The target is the antitoxin Xre/MbcA/ParS-like toxin-binding domain-containing protein from Micrococcaceae.

Target sequence: MEQLQEANAEEPALSATTVFASLAELRDAPGYSPKAIAERLINSLGSDAAAPLLGVSAGLLDRWASGQDAPNADGRLQLADLDALVGHLHSAFTPAQAMIWMCSPNVQLGSRPIDVYRTQGSAPVIGAIRAHVREDIAQSEGPDVSG

Starting minibinder sequence: SELLKKMRKKVEKVAEKVESSDKEEEAAPILEELIERYEYMVSKASEESDSTLESRFDYVIDYKTSRINFVISQN

Modelled complex:
């Protein structure tokens, strides 16, 4: 019986609250397709990896991707949240590197990114991905540059 | 290479959409991140196959375009 939010869905800077409010509004929003998100997630991760992260069976995820079923509000929220995470992961890592990074303890997060994702959603993990990219750029420019 | 040219054109198309929108200020941060990540991915392109890079980039561009379209559609 827990309500996740009732607030309006403004889109300020990335935050957990803002992401969730925005995702709840996507239930019926034009220009955003749960089918397309599900297809994209399956093509990227495979049903076996994506479905547990969404809290559904691989069969149900496959039916969302085919258009045979439509997700409810919680399902649309979870699809959009995972979609955001995967988009940022692909901007920073190859698929193999992303898997290793998500499962390795992360100093900024204080635990494995996958565990933070499961309890707090994508926003803090996305912040850590951005920090990783910033650090990687700095290392390729050399330590004397202080980029 | 043909892949890198294709990727650049996709980013340019998204940029044109943002620049022609009356919601440019709200969409600009998303576009700026897309451009930054595109440049980062290009800088790492030699470390992976073209098919892996294309698959990663197609996800990123589709995701960022969806977010931009959502922002642009709001009143």
């Amino acid at each position: 019986m827990e309500q996740l939010q009732e607030a309006n869905a403004e889109e300020p800077a990335l935050s957990a609250t803002t992401v969730f409010a925005s995702l709840a509004e996507l239930r019926d929003a034009p220009g955003y397709s749960p089918k397309a998100i599900a297809e994209r997630l399956i093509n990227s991760l495979g049903s076996d990896a994506a479905a547990p992260l969404l809290g559904v069976s691989a069969g149900l995820l496959d039916r969302w991707a085919s258009g045979q079923d439509a997700p409810n509000a919680d399902g649309r929220l979870q699809l959009a949240d995972l979609d955001a995470l995967v988009g940022h992961l692909h901007s920073a890592f190859t698929p193999a590197q992303a898997m290793i990074w998500m499962c390795s303890p992360n100093v900024q997060l204080g635990s494995r990114p996958i565990d933070v994702y499961r309890t707090q959603g994508s926003a803090p993990v996305i912040g850590a991905i951005r920090a990783h990219v910033r650090e990687d750029i700095a290392q390729s420019e050399g330590p004397d540059v202080s980029g | 290479s043909e892949l890198l040219k294709k990727m650049r054109k996709k980013v340019e198309k998204v940029a044109e959409k943002v620049e022609s929108s009356d919601k440019e200020e709200e969409a600009a941060p998303i576009l700026e991140e897309l451009i930054e990540r595109y440049e980062y991915m290009v800088s790492k392109a030699s470390e992976e196959s073209d098919s892996t890079l294309e698959s990663r980039f197609d996800y990123v561009i589709d995701y960022k375009t969806s977010r931009i379209n959502f922002v642009i559609s709001q009143n």

Every structure here is computed, and every effect on binding is a judgement of the modelled interface rather than a measurement.

## Mutant 1

How does E33G with R56Q rate as a change to binding?

Prediction: Very harmful, most likely. In the starting binder, Glu33 on helix 2 forms a salt bridge with target Arg130. Binder Arg56, on helix 3, hydrogen-bonds to the backbone of target His90 and Phe93 and lies against Thr94 and Pro95. Glycine cannot make the bridge, and glutamine lacks arginine's reach and charge. The mutant has no reliable placement on the target, and either edit could be responsible.

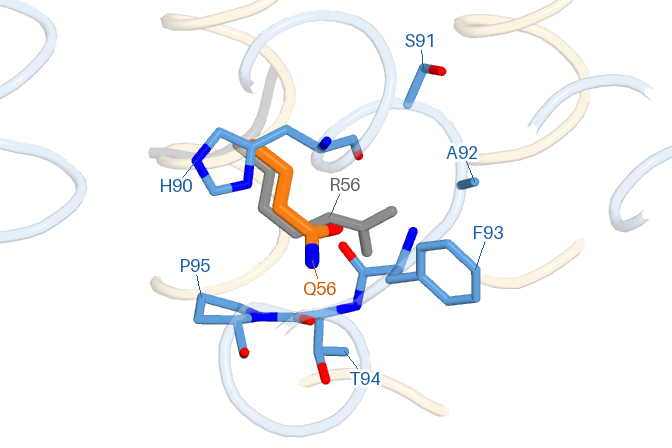
R56Q overlaid on the parent pose near target His90, Phe93 and Pro95, with the old side chain gray, the new one orange and target residues blue. The close-ups each come from a single predicted structure, whose polar contacts are dashed; the text counts only contacts that most of the models share.

## Mutant 2

Tighter or looser binding after E25K?

Prediction: Much looser. Binder Glu25, on helix 2, has no consistent partner on the target, yet with lysine there the binding pose becomes uncertain. The contacts do not explain this. Reversing a charge near the start of the helix may unsettle the binder itself.

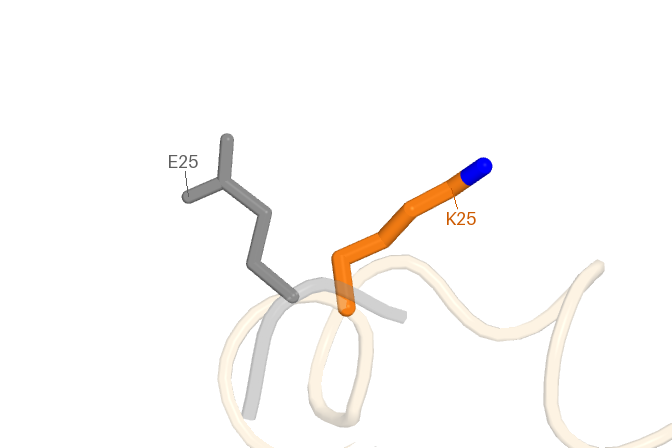
E25K overlaid on the parent pose, with no target residue near enough to draw.

## Mutant 3

Is R56I affinity-enhancing, affinity-reducing or affinity-neutral?

Prediction: Strongly affinity-reducing. Isoleucine still touches target His90 and Pro95, but gives up both backbone hydrogen bonds and the packing against Phe93 and Thr94. The binder shifts, and its Ser66 leaves target Tyr32. Hydrophobic contact alone seems a poor substitute for a long side chain that donates hydrogen bonds.

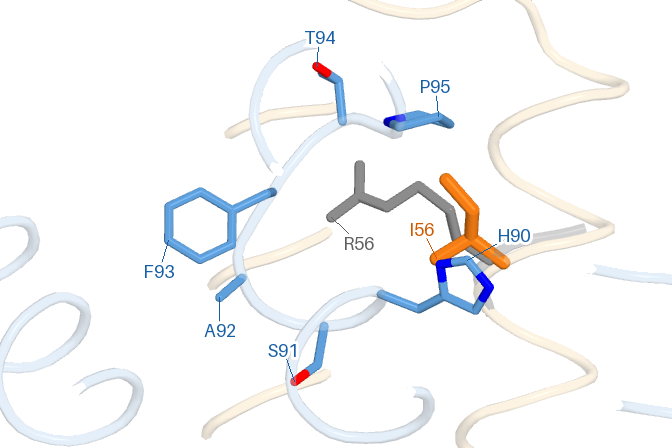
R56I beside target His90, Phe93, Thr94 and Pro95.

## Mutant 4

Weaker or stronger: the binder with R56F?

Prediction: Far weaker. No dependable pose emerges. Phenylalanine offers a broad surface, but its ring cannot replace the hydrogen bonds from binder Arg56 to the backbone of target His90 and Phe93. Size is apparently not enough here.

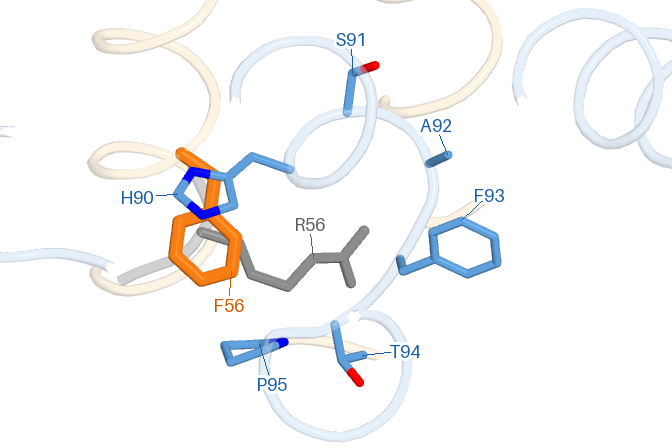
R56F beside the target stretch from His90 to Pro95.

## Mutant 5

How does D22E with Y63M rate as a change to binding?

Prediction: Beneficial, most likely. Binder position 22 lies in a loop and has no lasting target contact with either side chain. On helix 3, Tyr63 rests against target Asp83 and Ala84, whereas Met63 touches only Asp83. Elsewhere, binder Arg37 meets target His88, binder Asp62 gains a salt bridge with target Arg40, and binder Ser66 reaches target Gly31.

A slimmer, flexible methionine may let the helix settle more comfortably, although neither edit is tested alone. Both are carried forward in the parent sequence.

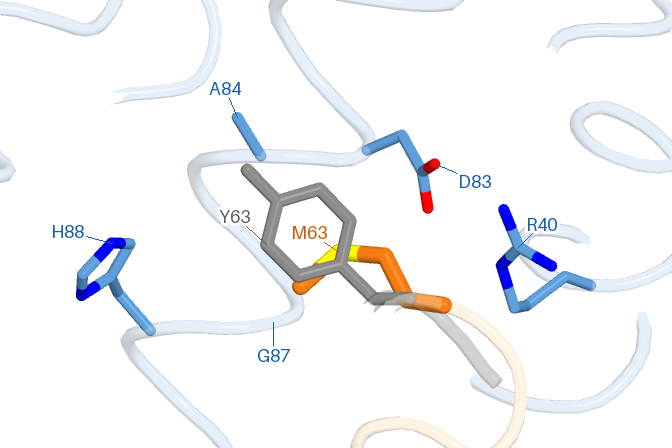
Y63M near target Arg40, Asp83, Ala84 and Gly87.

## Mutant 6

Tighter or looser binding after S66N?

Prediction: Much looser. In the parent sequence, Ser66 on helix 3 sits against target Gly31, and with asparagine the binder cannot be placed with confidence. The larger amide may crowd this target loop, or it may suit the binder's helix less well.

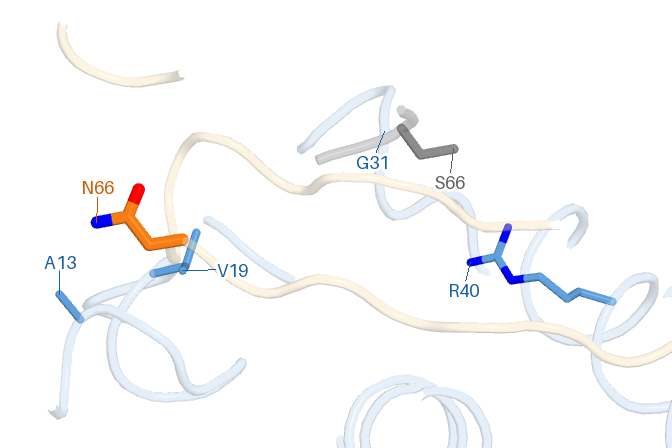
S66N overlaid on the parent pose near target Val19, Gly31 and Arg40.

## Mutant 7

Is P29D with Y59F affinity-enhancing, affinity-reducing or affinity-neutral?

Prediction: Strongly affinity-reducing. Binder Tyr59, on helix 3, nestles among target Arg40, Leu41, Ser44, Val86, Gly87 and His90, and hydrogen-bonds to Asp83. Phenylalanine keeps the ring but drops the hydroxyl, a plausible reason why the pose is no longer well defined. Binder Pro29 has no regular target contact, but replacing it could alter helix 2, so the hydroxyl cannot take all the blame.

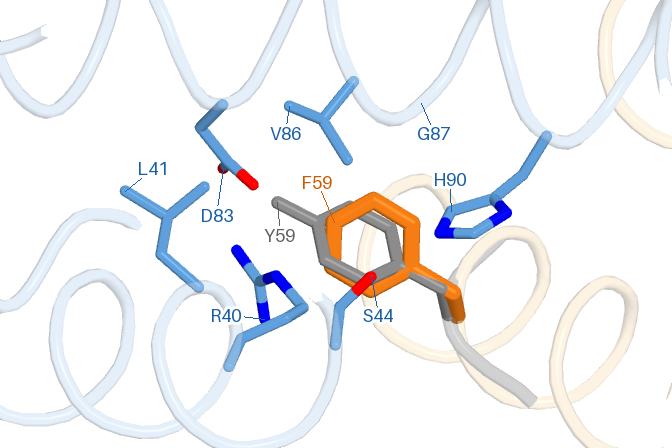
Y59F overlaid on the parent pose among target Leu41, Asp83, Val86 and His90.

## Mutant 8

Weaker or stronger: the binder with Y59R and F70I?

Prediction: Far weaker. Helix 3 loses two aromatic rings, and the complex has no convincing arrangement. Arginine brings a charge to the site lined by target Leu41 and Val86, close to the positive Arg40. Isoleucine may fall short of target Glu25 and Ala29, which binder Phe70 touches. The two effects cannot be separated.

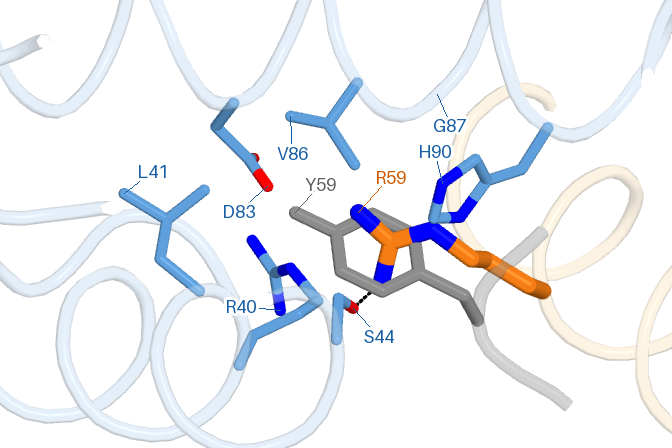
Y59R among target Arg40, Leu41, Asp83 and Val86.

## Mutant 9

How does E33Y with M63E rate as a change to binding?

Prediction: Very harmful, most likely. Tyrosine at binder position 33 removes the charge that pairs with target Arg130. Glutamate at binder position 63 puts an acid where methionine touches target Asp83, inviting repulsion. Either change could account for the lack of a trustworthy pose.

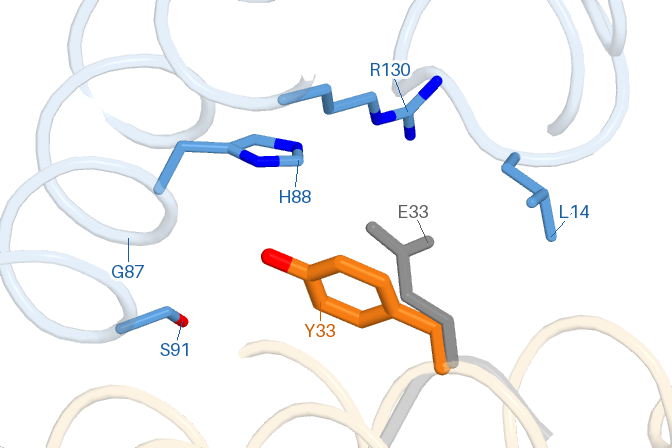
E33Y overlaid on the parent pose near target His88, Ser91 and Arg130.

## Mutant 10

Tighter or looser binding after Y59A?

Prediction: Much looser. Alanine can neither fill the space between target Leu41, Val86 and His90 nor hydrogen-bond to Asp83, and the binder finds no clear seat. Because this edit comes alone, it points directly to binder Tyr59 as an anchor, though it does not distinguish the ring's contribution from the hydroxyl's.

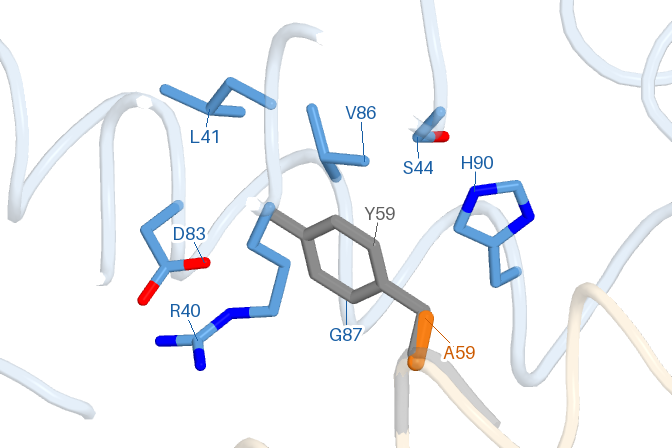
Y59A overlaid on the parent pose among target Leu41, Ser44, Asp83 and His90.

## Mutant 11

Is R56W affinity-enhancing, affinity-reducing or affinity-neutral?

Prediction: Strongly affinity-reducing. The binder's placement becomes unreliable. Tryptophan has one hydrogen-bond donor fixed in a bulky ring system, which probably cannot engage the backbone of both target His90 and Phe93 as arginine does.

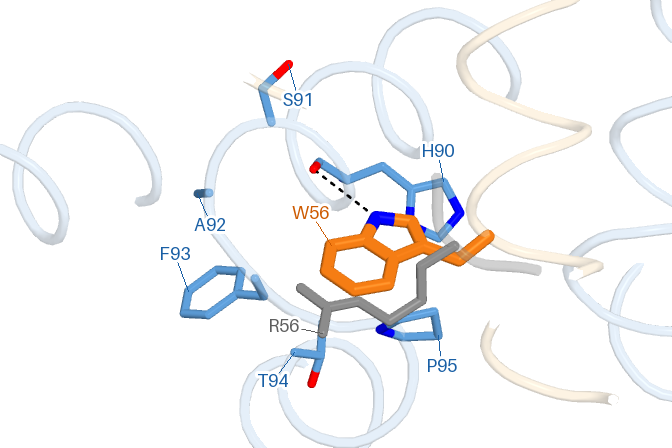
R56W beside target His90, Phe93 and Pro95.

## Mutant 12

Weaker or stronger: the binder with M41T and R56Y?

Prediction: Far weaker. Binder Met41, on helix 2, leans on target Ser91, and threonine is shorter and less suited to a helix. Tyrosine is unlikely to reproduce the hydrogen bonds of binder Arg56. The earlier single edits suggest that losing this arginine is enough to leave the pose unresolved, as it is here, so the cost of M41T is unknown.

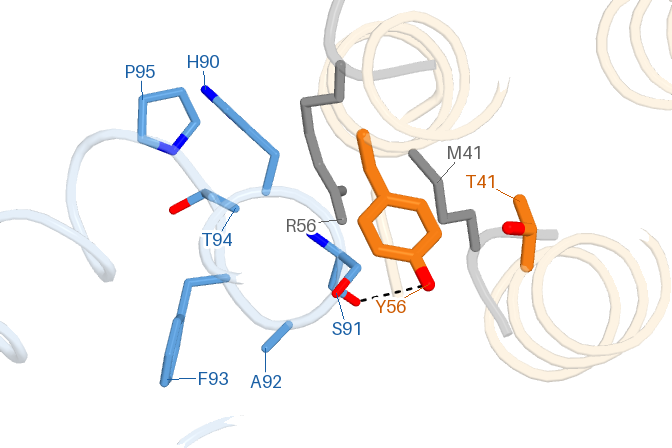
R56Y and M41T near target His90, Ser91 and Phe93.

## Mutant 13

How does T52W rate as a change to binding?

Prediction: Very harmful, most likely. Binder Thr52, early in helix 3, touches target Pro95, and tryptophan does too, so the contacts leave the drop unexplained. The large ring gains no new partner and may simply be awkward to accommodate.

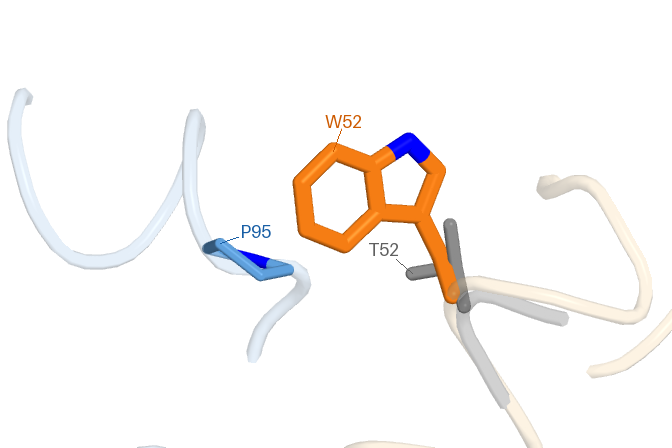
T52W beside target Pro95.

## Mutant 14

Tighter or looser binding after E33F?

Prediction: Much looser. Phenylalanine cannot form the salt bridge to target Arg130, and no secure pose is found. Here binder Glu33 is changed alone, which strengthens the inference that its negative charge matters. The mutants carrying glycine or tyrosine at this position fit the same reading.

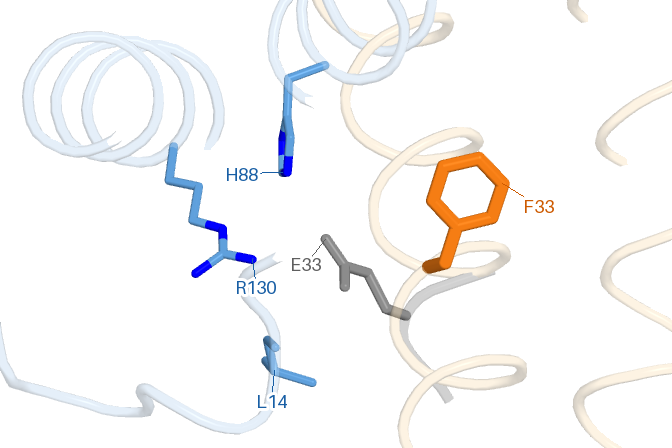
E33F overlaid on the parent pose near target Leu14, His88 and Arg130.

## Mutant 15

Is T52Y with S66H affinity-enhancing, affinity-reducing or affinity-neutral?

Prediction: Strongly affinity-reducing. Rings replace two small helix 3 residues, Thr52 against target Pro95 and Ser66 against target Gly31, and the binding geometry becomes doubtful. Each position has already fared badly with a larger side chain, so crowding at either or both is plausible.

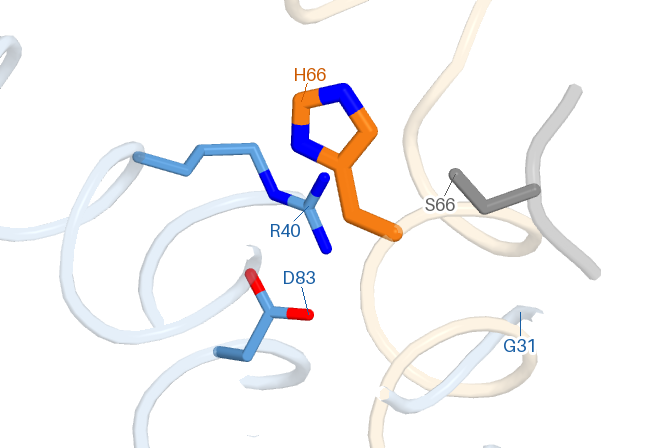
S66H overlaid on the parent pose near target Gly31, Arg40 and Asp83.

## Mutant 16

Weaker or stronger: the binder with K64V?

Prediction: Neither. At this helix 3 position, neither lysine nor valine holds a persistent target contact, which may explain the tolerance. Binder Arg37 gains a hydrogen bond to the backbone of target Gly87 and is no longer near the like charge of target Arg130, without evident net benefit. The edit is not kept.

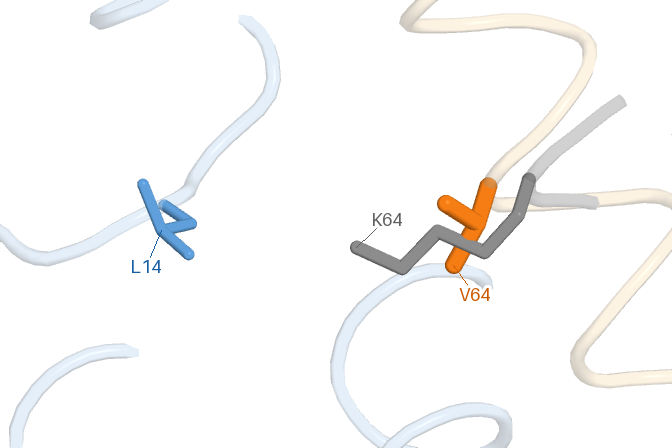
K64V near target Leu14.

## Mutant 17

How does K13A rate as a change to binding?

Prediction: Beneficial, most likely. Binder position 13, on helix 1, has no stable target contact before or after. Elsewhere, binder Arg37 trades target His88 for Val133, binder Met63 adds target Ala84, and binder Lys64 approaches the like-charged target Arg130. Binder Asp62 loses its salt bridge with target Arg40, and binder Ser66 leaves target Gly31.

These mixed changes offer no clear explanation. Alanine favors helices and may steady the binder's fold. K13A joins the parent sequence.

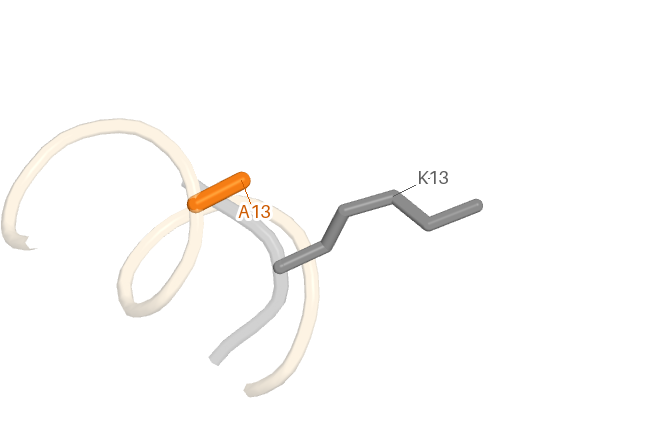
K13A, with no target residue near enough to draw.

## Mutant 18

Tighter or looser binding after R67Q and Q74E?

Prediction: Neither, really. Binder Arg67, on helix 3, hydrogen-bonds to the backbone of target Ala80, while glutamine bonds to the backbone of target Leu14 and touches Val19. In the binder's tail, Gln74 grazes target Ser22, and glutamate finds no steady partner. Binder Phe70 gains contact with target Ala29 as binder Thr52 loses target Pro95. The gains and losses appear to cancel, and neither edit is kept.

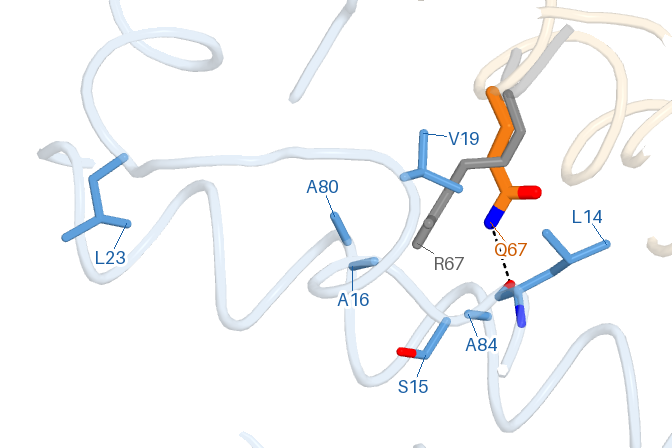
R67Q near target Leu14, Val19 and Ala80.

## What the predictions favor

The best design is mutant 17, which carries K13A, D22E and Y63M. It is predicted to bind far better than the starting design, with a confidently modelled interface.

Final sequence: SELLKKMRKKVEAVAEKVESSEKEEEAAPILEELIERYEYMVSKASEESDSTLESRFDYVIDMKTSRINFVISQN

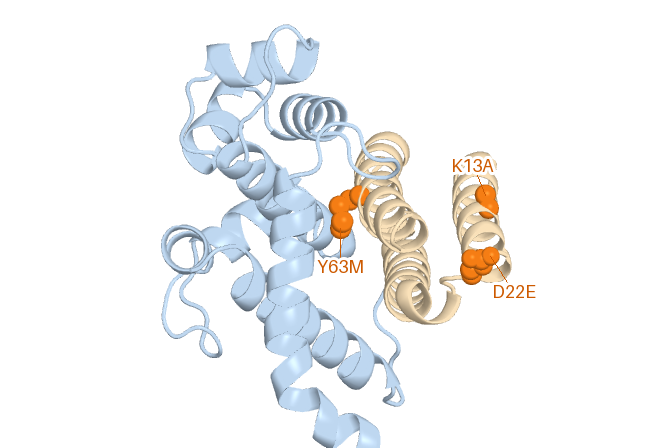
The whole final complex, with the target pale blue, the binder pale orange and the side chains changed by K13A, D22E and Y63M as orange spheres.

The predictions favor a binder that presents helices 2 and 3 and keeps three side chains in particular. Position 56 calls for arginine, which hydrogen-bonds to the backbone of target His90 and Phe93. Position 59 calls for tyrosine, which fits between target Leu41, Val86 and His90 and bonds to Asp83. Position 33 calls for glutamate opposite target Arg130. Binder Tyr40 also lies against target Ala92, Val133 and Ile137, and joins binder Lys44 in engaging target Asp136, although neither position is varied.

Around these anchors, the predictions favor small residues at binder positions 52 and 66. The improved designs have methionine at 63, introduced together with glutamate at 22, and the best adds alanine at 13, off the contact surface. The changes to avoid are hydrophobic or aromatic replacements for binder Arg56 and Glu33, loss of Tyr59, extra bulk at 52 or 66, and lysine at 25, where an edit is costly even though the original residue has no steady contact with the target.